Q: A tryptophan lies among the aromatic residues at this site on homoserine O-acetyltransferase from Lactobacillaceae. How does a nanobody meet it?

Target: MGCINILNGFSNNQHPAQDNAINLLVYNLMPNRLETEHQIISVLKRTPHNFNITFCRMASHHFRHADGGIIQKYATLAEIEQNHFDALLVTGAPLDQKKFTEVDYWEEFKKLLIWRKTHVKTSLFNCWSAWAAGSLDQILSGQALSNKICGVYRSNGFTMPHSRYFKIPTKAVSKSARILAEDAQIGATIVFDPRHNSYYLAGHFEYGTRTLAEEYQRDIQRGLNPQVPANYFDNQQRPHNTWQQSATKFYRQWLQQFSTN

Starting nanobody: QVQLQESGGGLVQPGGSLRLSCAASGDFLGIVAAGWYRQAPGHQRELVAVKIQFFPADYTESVKGRFTISRDNARKMVYLQMNSLKPEDTAVYYCNAFPLLRRGGRYVVEEYWGQGTQVTVSS

Computed backbone of the complex, before any changes:
């Protein structure tokens, strides 16, 4: 049913843009670019919509290692700032143990937040980006944690994987915003700001079945003594994806504003 | 240029029902969120019910199971069905909405309020 036209990025499928499709801008700030592209595309395929997807990067980001081709494959805000989009999705980033002002692209992130208020109909911010954007929009604040929230949690009918060194205390959410999901232990997990038509997710609906397992193995190999992801492995230590229905439900509900009927 | 106009308030006996209506007029692309608030004498305005796009509605605890918010997008209406009314529900009820507008080629969300409608539940 839905056609996904990937206009650039590593997953570019050479399909031209389609007139009757959601124009989606994706800021992919995750280190494994192709994996995250596939995760997002997989969730979008479970919605009934057509998409034209543009991937975007922070132009001011300093690459410690080779850029992996992202400079040639992704757009920048300067290149697309005259365009309008139906939706913006900003991924997480491995930045939740840094101060915001220590992030090399922090000034550009602030520019994105201002620009999206007039050029994008609705926005979705994941994990670190939810904390950063929610703080800049002055609708929430985060509490840094010494121990990682890592695992799968259910709150308010949404099951979601998490991997983060912060929480959003429910008391730290502005009365002008709405908490769509929260948990007493891990804080607010889905926040909505009607003033900016923006959703802030503390976790990662887009994660694949093995994503937390791969992060866990990586952290073991690095000698970090990670906690086992909560509510994730079965009795035979196999990963179980219990959030796919919640991810599909959330994305369908979020994007239903673009249904023609 | 969006306007919200409430109707349906009035005087009712305890246990009775009222249906509040909020008509949205003007040129807008859609309603991002809509809600009902109320203000009793000597109290701050409080949220009663909110409907965010296509997510399930949410209610303040004291009205759950008695009040229902709904929307009719074709008629540009927001409703509050109030059942099993109690004297504590006596207040001015305000409609609130966040329409998505297109202004000068840009998207803007602005908050609008109605003027309020009085609901009085006799003691």
């Amino acid at each position: 049913m839905g056609c996904i036209n990937i206009l650039n990025g590593f997953s570019n499928n050479q399909h031209p843009a389609q007139d009757n499709a959601i124009n989606l801008l994706v800021y992919n700030l995750m280190p494994n670019r192709l994996e995250t592209e596939h995760q997002i595309i997989s969730v979008l395929k479970r919605t009934p919509h057509n998409f034209n997807i543009t991937f975007c990067r922070m132009a001011s980001h300093h690459f410690r290692h080779a850029d992996g081709g992202i400079i040639q494959k992704y757009a920048t805000l300067a290149e697309i700032e005259q365009n309008h989009f139906d939706a913006l999705l900003v991924t997480g980033a491995p930045l939740d143990q840094k101060k915001f002002t220590e992030v090399d692209y922090w000034e550009e992130f602030k520019k994105l937040l201002i620009w999206r208020k007039t050029h994008v109909k609705t926005s979705l911010f994941n994990c670190w980006s939810a904390w950063a954007a929610g703080s800049l929009d002055q609708i929430l604040s985060g509490q840094a944690l010494s121990n990682k929230i890592c695992g799968v949690y259910r709150s308010n009918g949404f099951t979601m994987p998490h991997s983060r060194y912060f929480k959003i205390p429910t008391k730290a959410v502005s009365k002008s915003a709405r908490i769509l999901a929260e948990d007493a232990q891990i804080g607010a997990t889905i926040v909505f700001d009607p003033r900016h038509n923006s959703y802030y997710l503390a976790g990662h609906f887009e994660y694949g079945t093995r994503t937390l397992a791969e992060e866990y193995q990586r952290d073991i190999q690095r000698g970090l003594n990670p906690q086992v992801p909560a509510n994730y492995f079965d009795n035979q230590q196999r990963p179980h994806n219990t959030w796919q229905q919640s991810a599909t439900k959330f994305y369908r509900q979020w994007l239903q504003q673009f249904s023609t009927n | 240029q969006v306007q919200l106009q409430e109707s349906g308030g009035g005087l009712v006996q305890p246990g009775g029902s009222l249906r509040l209506s909020c008509a949205a007029s003007g040129d807008f692309l859609g309603i991002v969120a809509a809600g009902w608030y109320r203000q009793a004498p000597g109290h701050q305005r409080e949220l009663v019910a909110v409907k965010i796009q296509f997510f399930p509605a949410d209610y303040t605890e004291s009205v759950k199971g008695r009040f229902t918010i709904s929307r009719d997008n074709a008629r540009k209406m927001v409703y509050l069905q109030m059942n099993s009314l109690k004297p504590e529900d006596t207040a001015v009820y305000y409609c609130n909405a966040f329409p998505l507008l297109r202004r000068g080629g840009r998207y803007v969300v602005e908050e609008y309020w109605g003027q309020g409608t009085q609901v009085t539940v006799s003691s």

A: Nanobody Phe55 rests against that residue, target Trp254, while CDR3 reaches a separate patch around target Thr118. Numbering is sequential along each chain, without an antibody scheme. All structures and outcomes here are a model's predictions, plausible but never measured.

Q: What does the nanobody mutant p.Val32Leu + p.Phe54Met + p.Pro56Gly + p.Phe98Leu do?

A: On the target, Val32 contacts Phe192 and Asn197, Phe54 meets Gln256 and Gln257, Pro56 grazes Gln253, and Phe98 covers Pro194 and Arg195. Predicted binding is greatly reduced. No reliable placement emerges, and no single edit can be blamed.

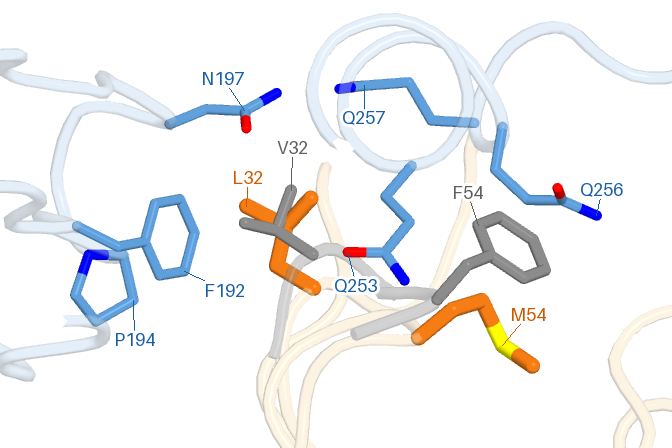
The p.Val32Leu and p.Phe54Met edits near target Phe192 and Gln257, with old side chains gray, new ones orange and target residues blue. The close-ups each come from a single predicted structure, whose polar contacts are dashed; some don't hold up in repeat predictions, and the text doesn't count them.

Q: And p.Ile52Phe, in CDR2?

A: Ile52 lies against target Arg178 and Phe192. The mutant is far less likely to bind, by the model. Its position is uncertain; a rigid ring may be too bulky against these strands.

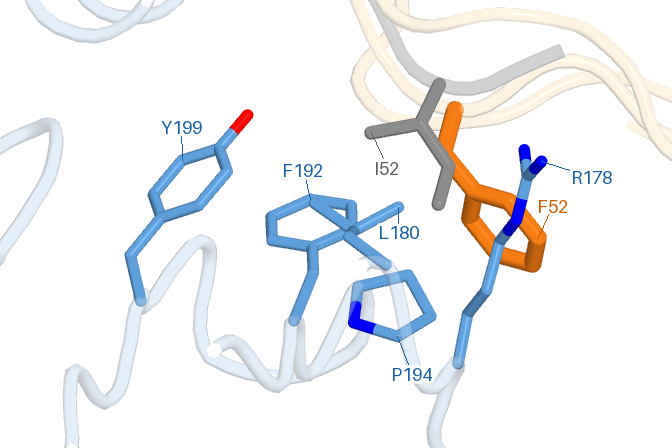
The p.Ile52Phe edit beside target Arg178, Leu180 and Phe192.

Q: What about p.Arg106Lys, in CDR3?

A: Arg106 leans on target Thr118. The edit is computed to be favorable and is kept. Lysine retains both the charge and the contact, so the gain has no evident explanation.

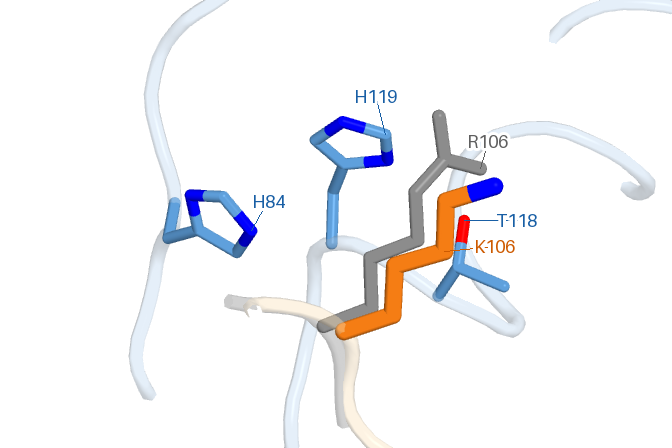
The p.Arg106Lys edit near target Thr118 and His119.

Q: How does p.Ala33Leu fare, in CDR1?

A: Ala33 only brushes target Phe192 and Pro194. Predicted binding is improved, and the edit carries forward. Leucine settles against Pro194, and nanobody Ile52 gains target Leu180. The larger nonpolar side chain probably fills spare room.

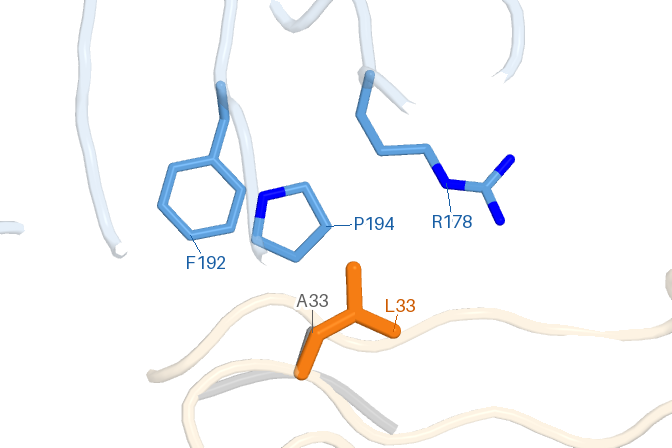
The p.Ala33Leu edit facing target Phe192 and Pro194.

Q: What follows from p.Phe98Tyr?

A: Phe98, in CDR3, covers target Pro194 and Arg195. Predicted binding is about level with the best design so far, so phenylalanine stays. Tyrosine has the same partners, suggesting its hydroxyl adds little.

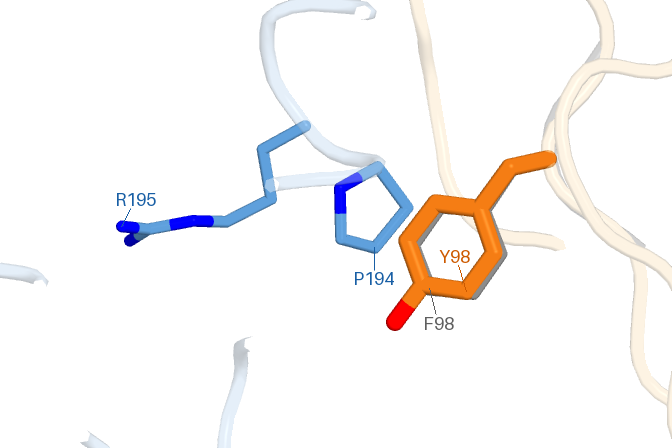
The p.Phe98Tyr edit against target Pro194 and Arg195.

Q: And p.Gly104Arg?

A: Gly104, also in CDR3, has no lasting target contact. Predicted binding is essentially unchanged, and the edit is set aside. Arginine finds no partner either and presumably faces solvent.

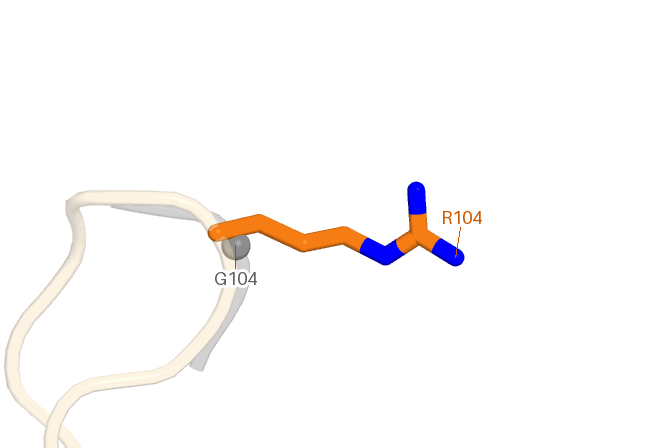
The p.Gly104Arg edit, with no target residue close enough to draw.

Q: What does p.Pro56Ala do alone?

A: Pro56, in CDR2, skims target Gln253. The edit is computed to be neutral, so proline remains. Alanine loses that touch, while nanobody Phe54 gains a backbone hydrogen bond to Gln253, perhaps an even trade.

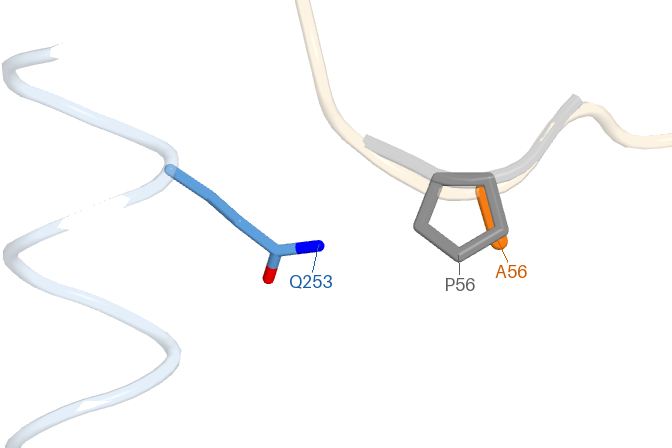
The p.Pro56Ala edit near target Gln253.

Q: What about going back with p.Lys106Arg?

A: Lys106 rests on target Thr118. Predicted binding hardly moves, and lysine stays. Arginine keeps the contact, and nanobody Asp58 forms a salt bridge with target Arg178. With Leu33 present, either basic residue seems to serve.

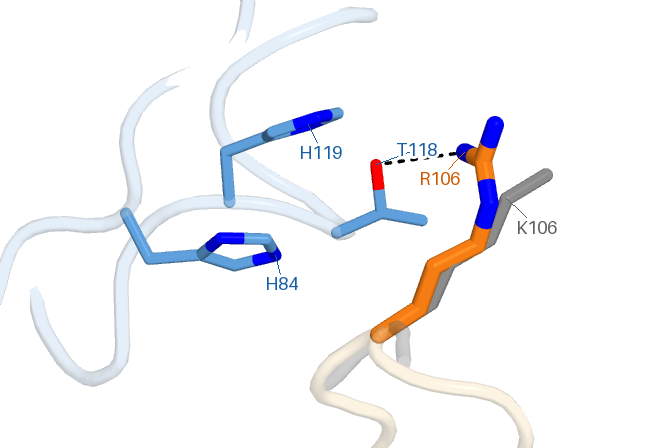
The p.Lys106Arg edit near target Thr118 and His119.

Q: How does p.Val32Pro + p.Phe54Pro + p.Tyr107Phe + p.Glu111Ser compare?

A: Val32 now touches target Phe192, Pro194 and Asn197, and Phe54 meets Gln256 and Gln257. Tyr107 lies along target His84 and Thr118 through Lys121, pairing backbones with Thr118, while Glu111 forms a salt bridge with Arg195. Predicted binding is much weaker than for the best design so far. The model cannot place this mutant convincingly. The prolines may distort their loops, but the edits cannot be separated.

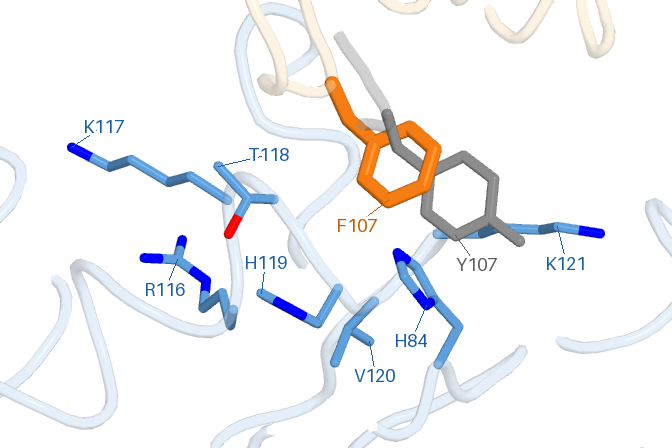
The p.Tyr107Phe edit beside target His84, His119 and Lys121.

Q: And p.Phe55Leu?

A: Phe55, in CDR2, nestles among target Phe158, Leu180, Tyr199, Phe250, Gln253 and Trp254. The edit is computed to be strongly unfavorable. Leucine reaches only Tyr199 and Gln253, so this largely aromatic pocket apparently needs a ring to fill it.

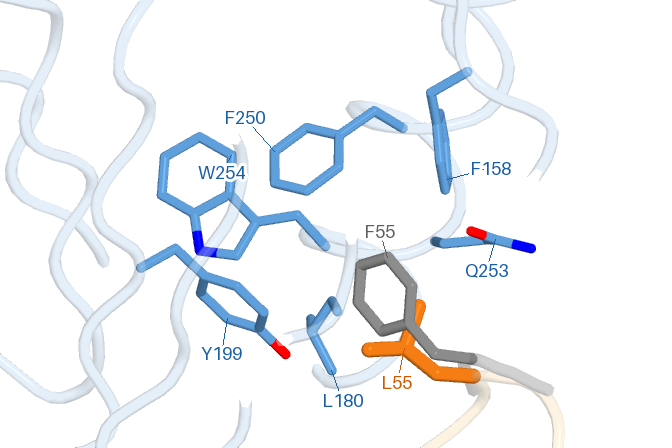
The p.Phe55Leu edit among target Phe158, Tyr199, Phe250 and Trp254.

Q: What happens with p.Leu29Pro?

A: Leu29, in CDR1, lightly touches target Lys121. Predicted binding is reduced. That touch disappears, and nanobody Tyr107 stops packing against target Thr118. Proline may reshape CDR1 and shift CDR3 with it.

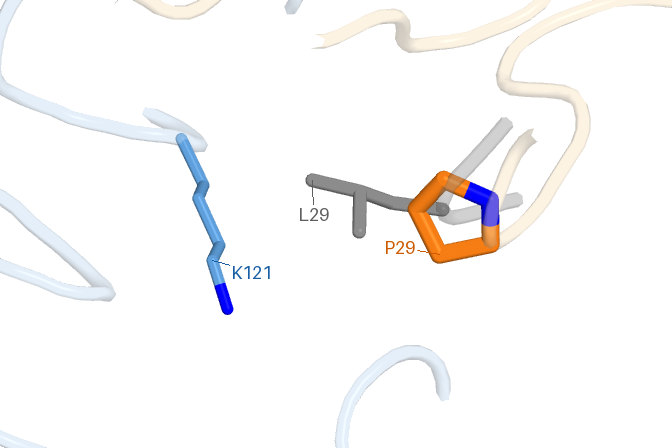
The p.Leu29Pro edit near target Lys121.

Q: What about p.Val32Pro + p.Val50His + p.Phe55Tyr + p.Phe98Pro?

A: Val32 and Phe98 both adjoin target Pro194, Val50 grazes Arg178, and Phe55 occupies the Trp254 pocket. By the model, this mutant is much less likely to bind. No dependable arrangement appears. Prolines or a buried hydroxyl could be responsible, but none is isolated.

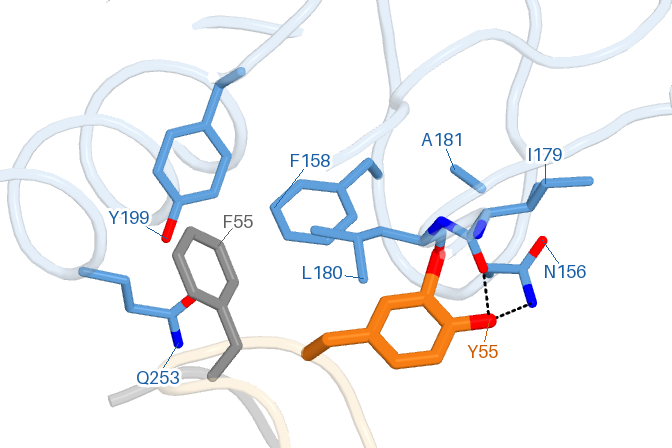
The p.Phe55Tyr edit near target Phe158, Leu180 and Tyr199.

Q: And p.Val32Gln + p.Val50Met + p.Gln53Leu + p.Arg102Ile?

A: Val32 sits by target Phe192, Pro194 and Asn197, while Val50 and Arg102 brush Arg178 and His84, respectively. Gln53 hydrogen-bonds to target Asn197, Tyr199 and Gln257. Predicted binding is sharply reduced. Gln32 bonds to Asn197, Met50 meets Arg178, Ile102 is free, and Leu53 merely rests on Gln257. Nanobody Phe54 also loses Gln257, and Val109 loses Arg195. Leucine cannot make glutamine's hydrogen bonds, a plausible cause, though other edits may contribute.

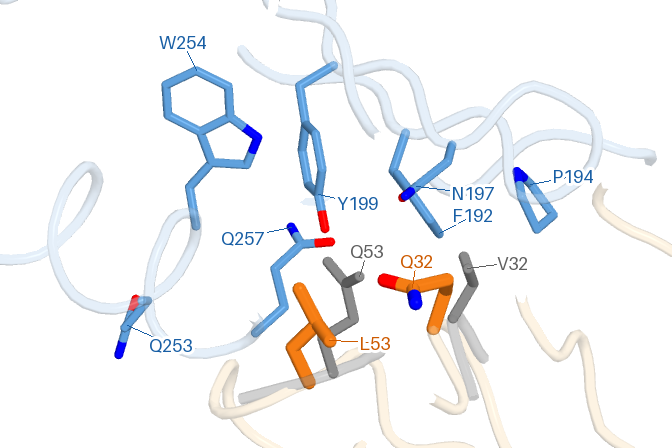
The p.Gln53Leu and p.Val32Gln edits near target Asn197, Tyr199 and Gln257.

Q: How does p.Ile52Val + p.Phe98Tyr + p.Pro99Ala + p.Gly104Arg fare?

A: Ile52 contacts target Arg178, Leu180 and Phe192, Phe98 covers Pro194 and Arg195, and Pro99 and Gly104 have no regular partners. Predicted binding is stronger, making this the best design so far. Val52 adds target Tyr199, Tyr98 keeps the same neighbors, and Ala99 and Arg104 stay free. The Asp58 salt bridge to target Arg178 appears, while Glu111's to Arg195 goes. Tyr98 and Arg104 are each neutral alone, hinting at Val52 or Ala99, but neither is isolated.

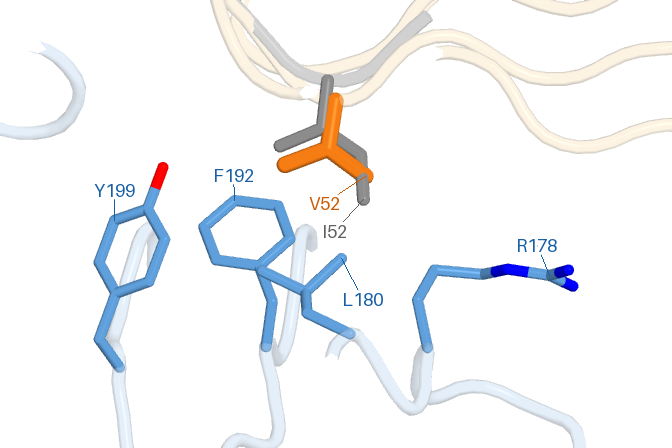
The p.Ile52Val edit among target Arg178, Leu180, Phe192 and Tyr199.

Q: And p.Phe54Asn + p.Pro56Ala + p.Ala57Pro + p.Val108Pro?

A: Phe54 lies on target Gln256 and Gln257, Pro56 skims Gln253, and Ala57 and Val108 have no consistent contacts. The combination is computed to be unfavorable. Asn54 hydrogen-bonds to Gln256 and, through backbone, to Gln253; the other new residues stay clear. However, nanobody Gln53 loses its bonds to target Tyr199 and Gln257, and Tyr107 its backbone bond to Thr118. The new prolines may bend the neighboring backbone.

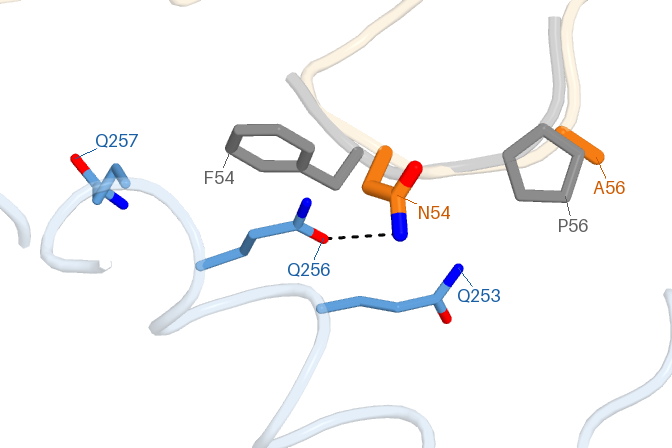
The p.Phe54Asn and p.Pro56Ala edits near target Gln253, Gln256 and Gln257.

Q: Which design comes out best overall?

A: It carries p.Ala33Leu + p.Ile52Val + p.Phe98Tyr + p.Pro99Ala + p.Gly104Arg + p.Arg106Lys. Predicted binding is much stronger than at the start, with a confidently modelled interface.

Final nanobody: QVQLQESGGGLVQPGGSLRLSCAASGDFLGIVLAGWYRQAPGHQRELVAVKVQFFPADYTESVKGRFTISRDNARKMVYLQMNSLKPEDTAVYYCNAYALLRRRGKYVVEEYWGQGTQVTVSS

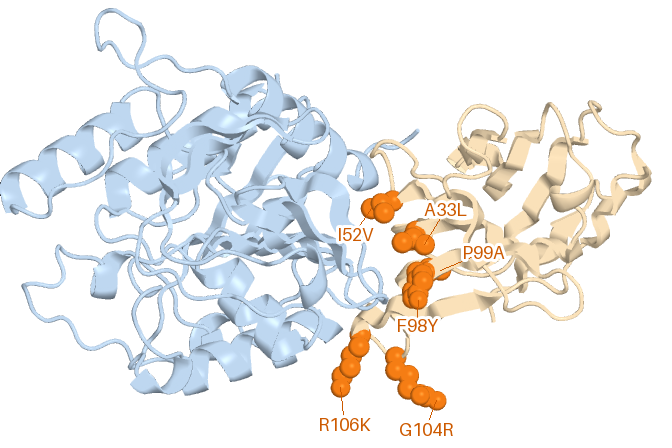
The final complex, with the target pale blue, the nanobody pale orange and changed side chains as orange spheres.

Q: What does this target want from a binder?

A: The predictions favor Phe55 filling the pocket by target Trp254, with Gln53 hydrogen-bonding beside it. They favor aliphatic side chains against target Phe192 and Pro194: leucine at nanobody position 33, and something compact like valine at 52. Either phenylalanine or tyrosine suits 98, and either lysine or arginine suits 106. The best design also retains Val32, Phe54 and Tyr107's backbone pairing with target Thr118, though these are never edited alone.

The predictions argue against a ring at 52, leucine at 55 and proline at 29. Less certainly, they discourage a nonpolar residue at 53 and new prolines in or beside the contacting loop positions.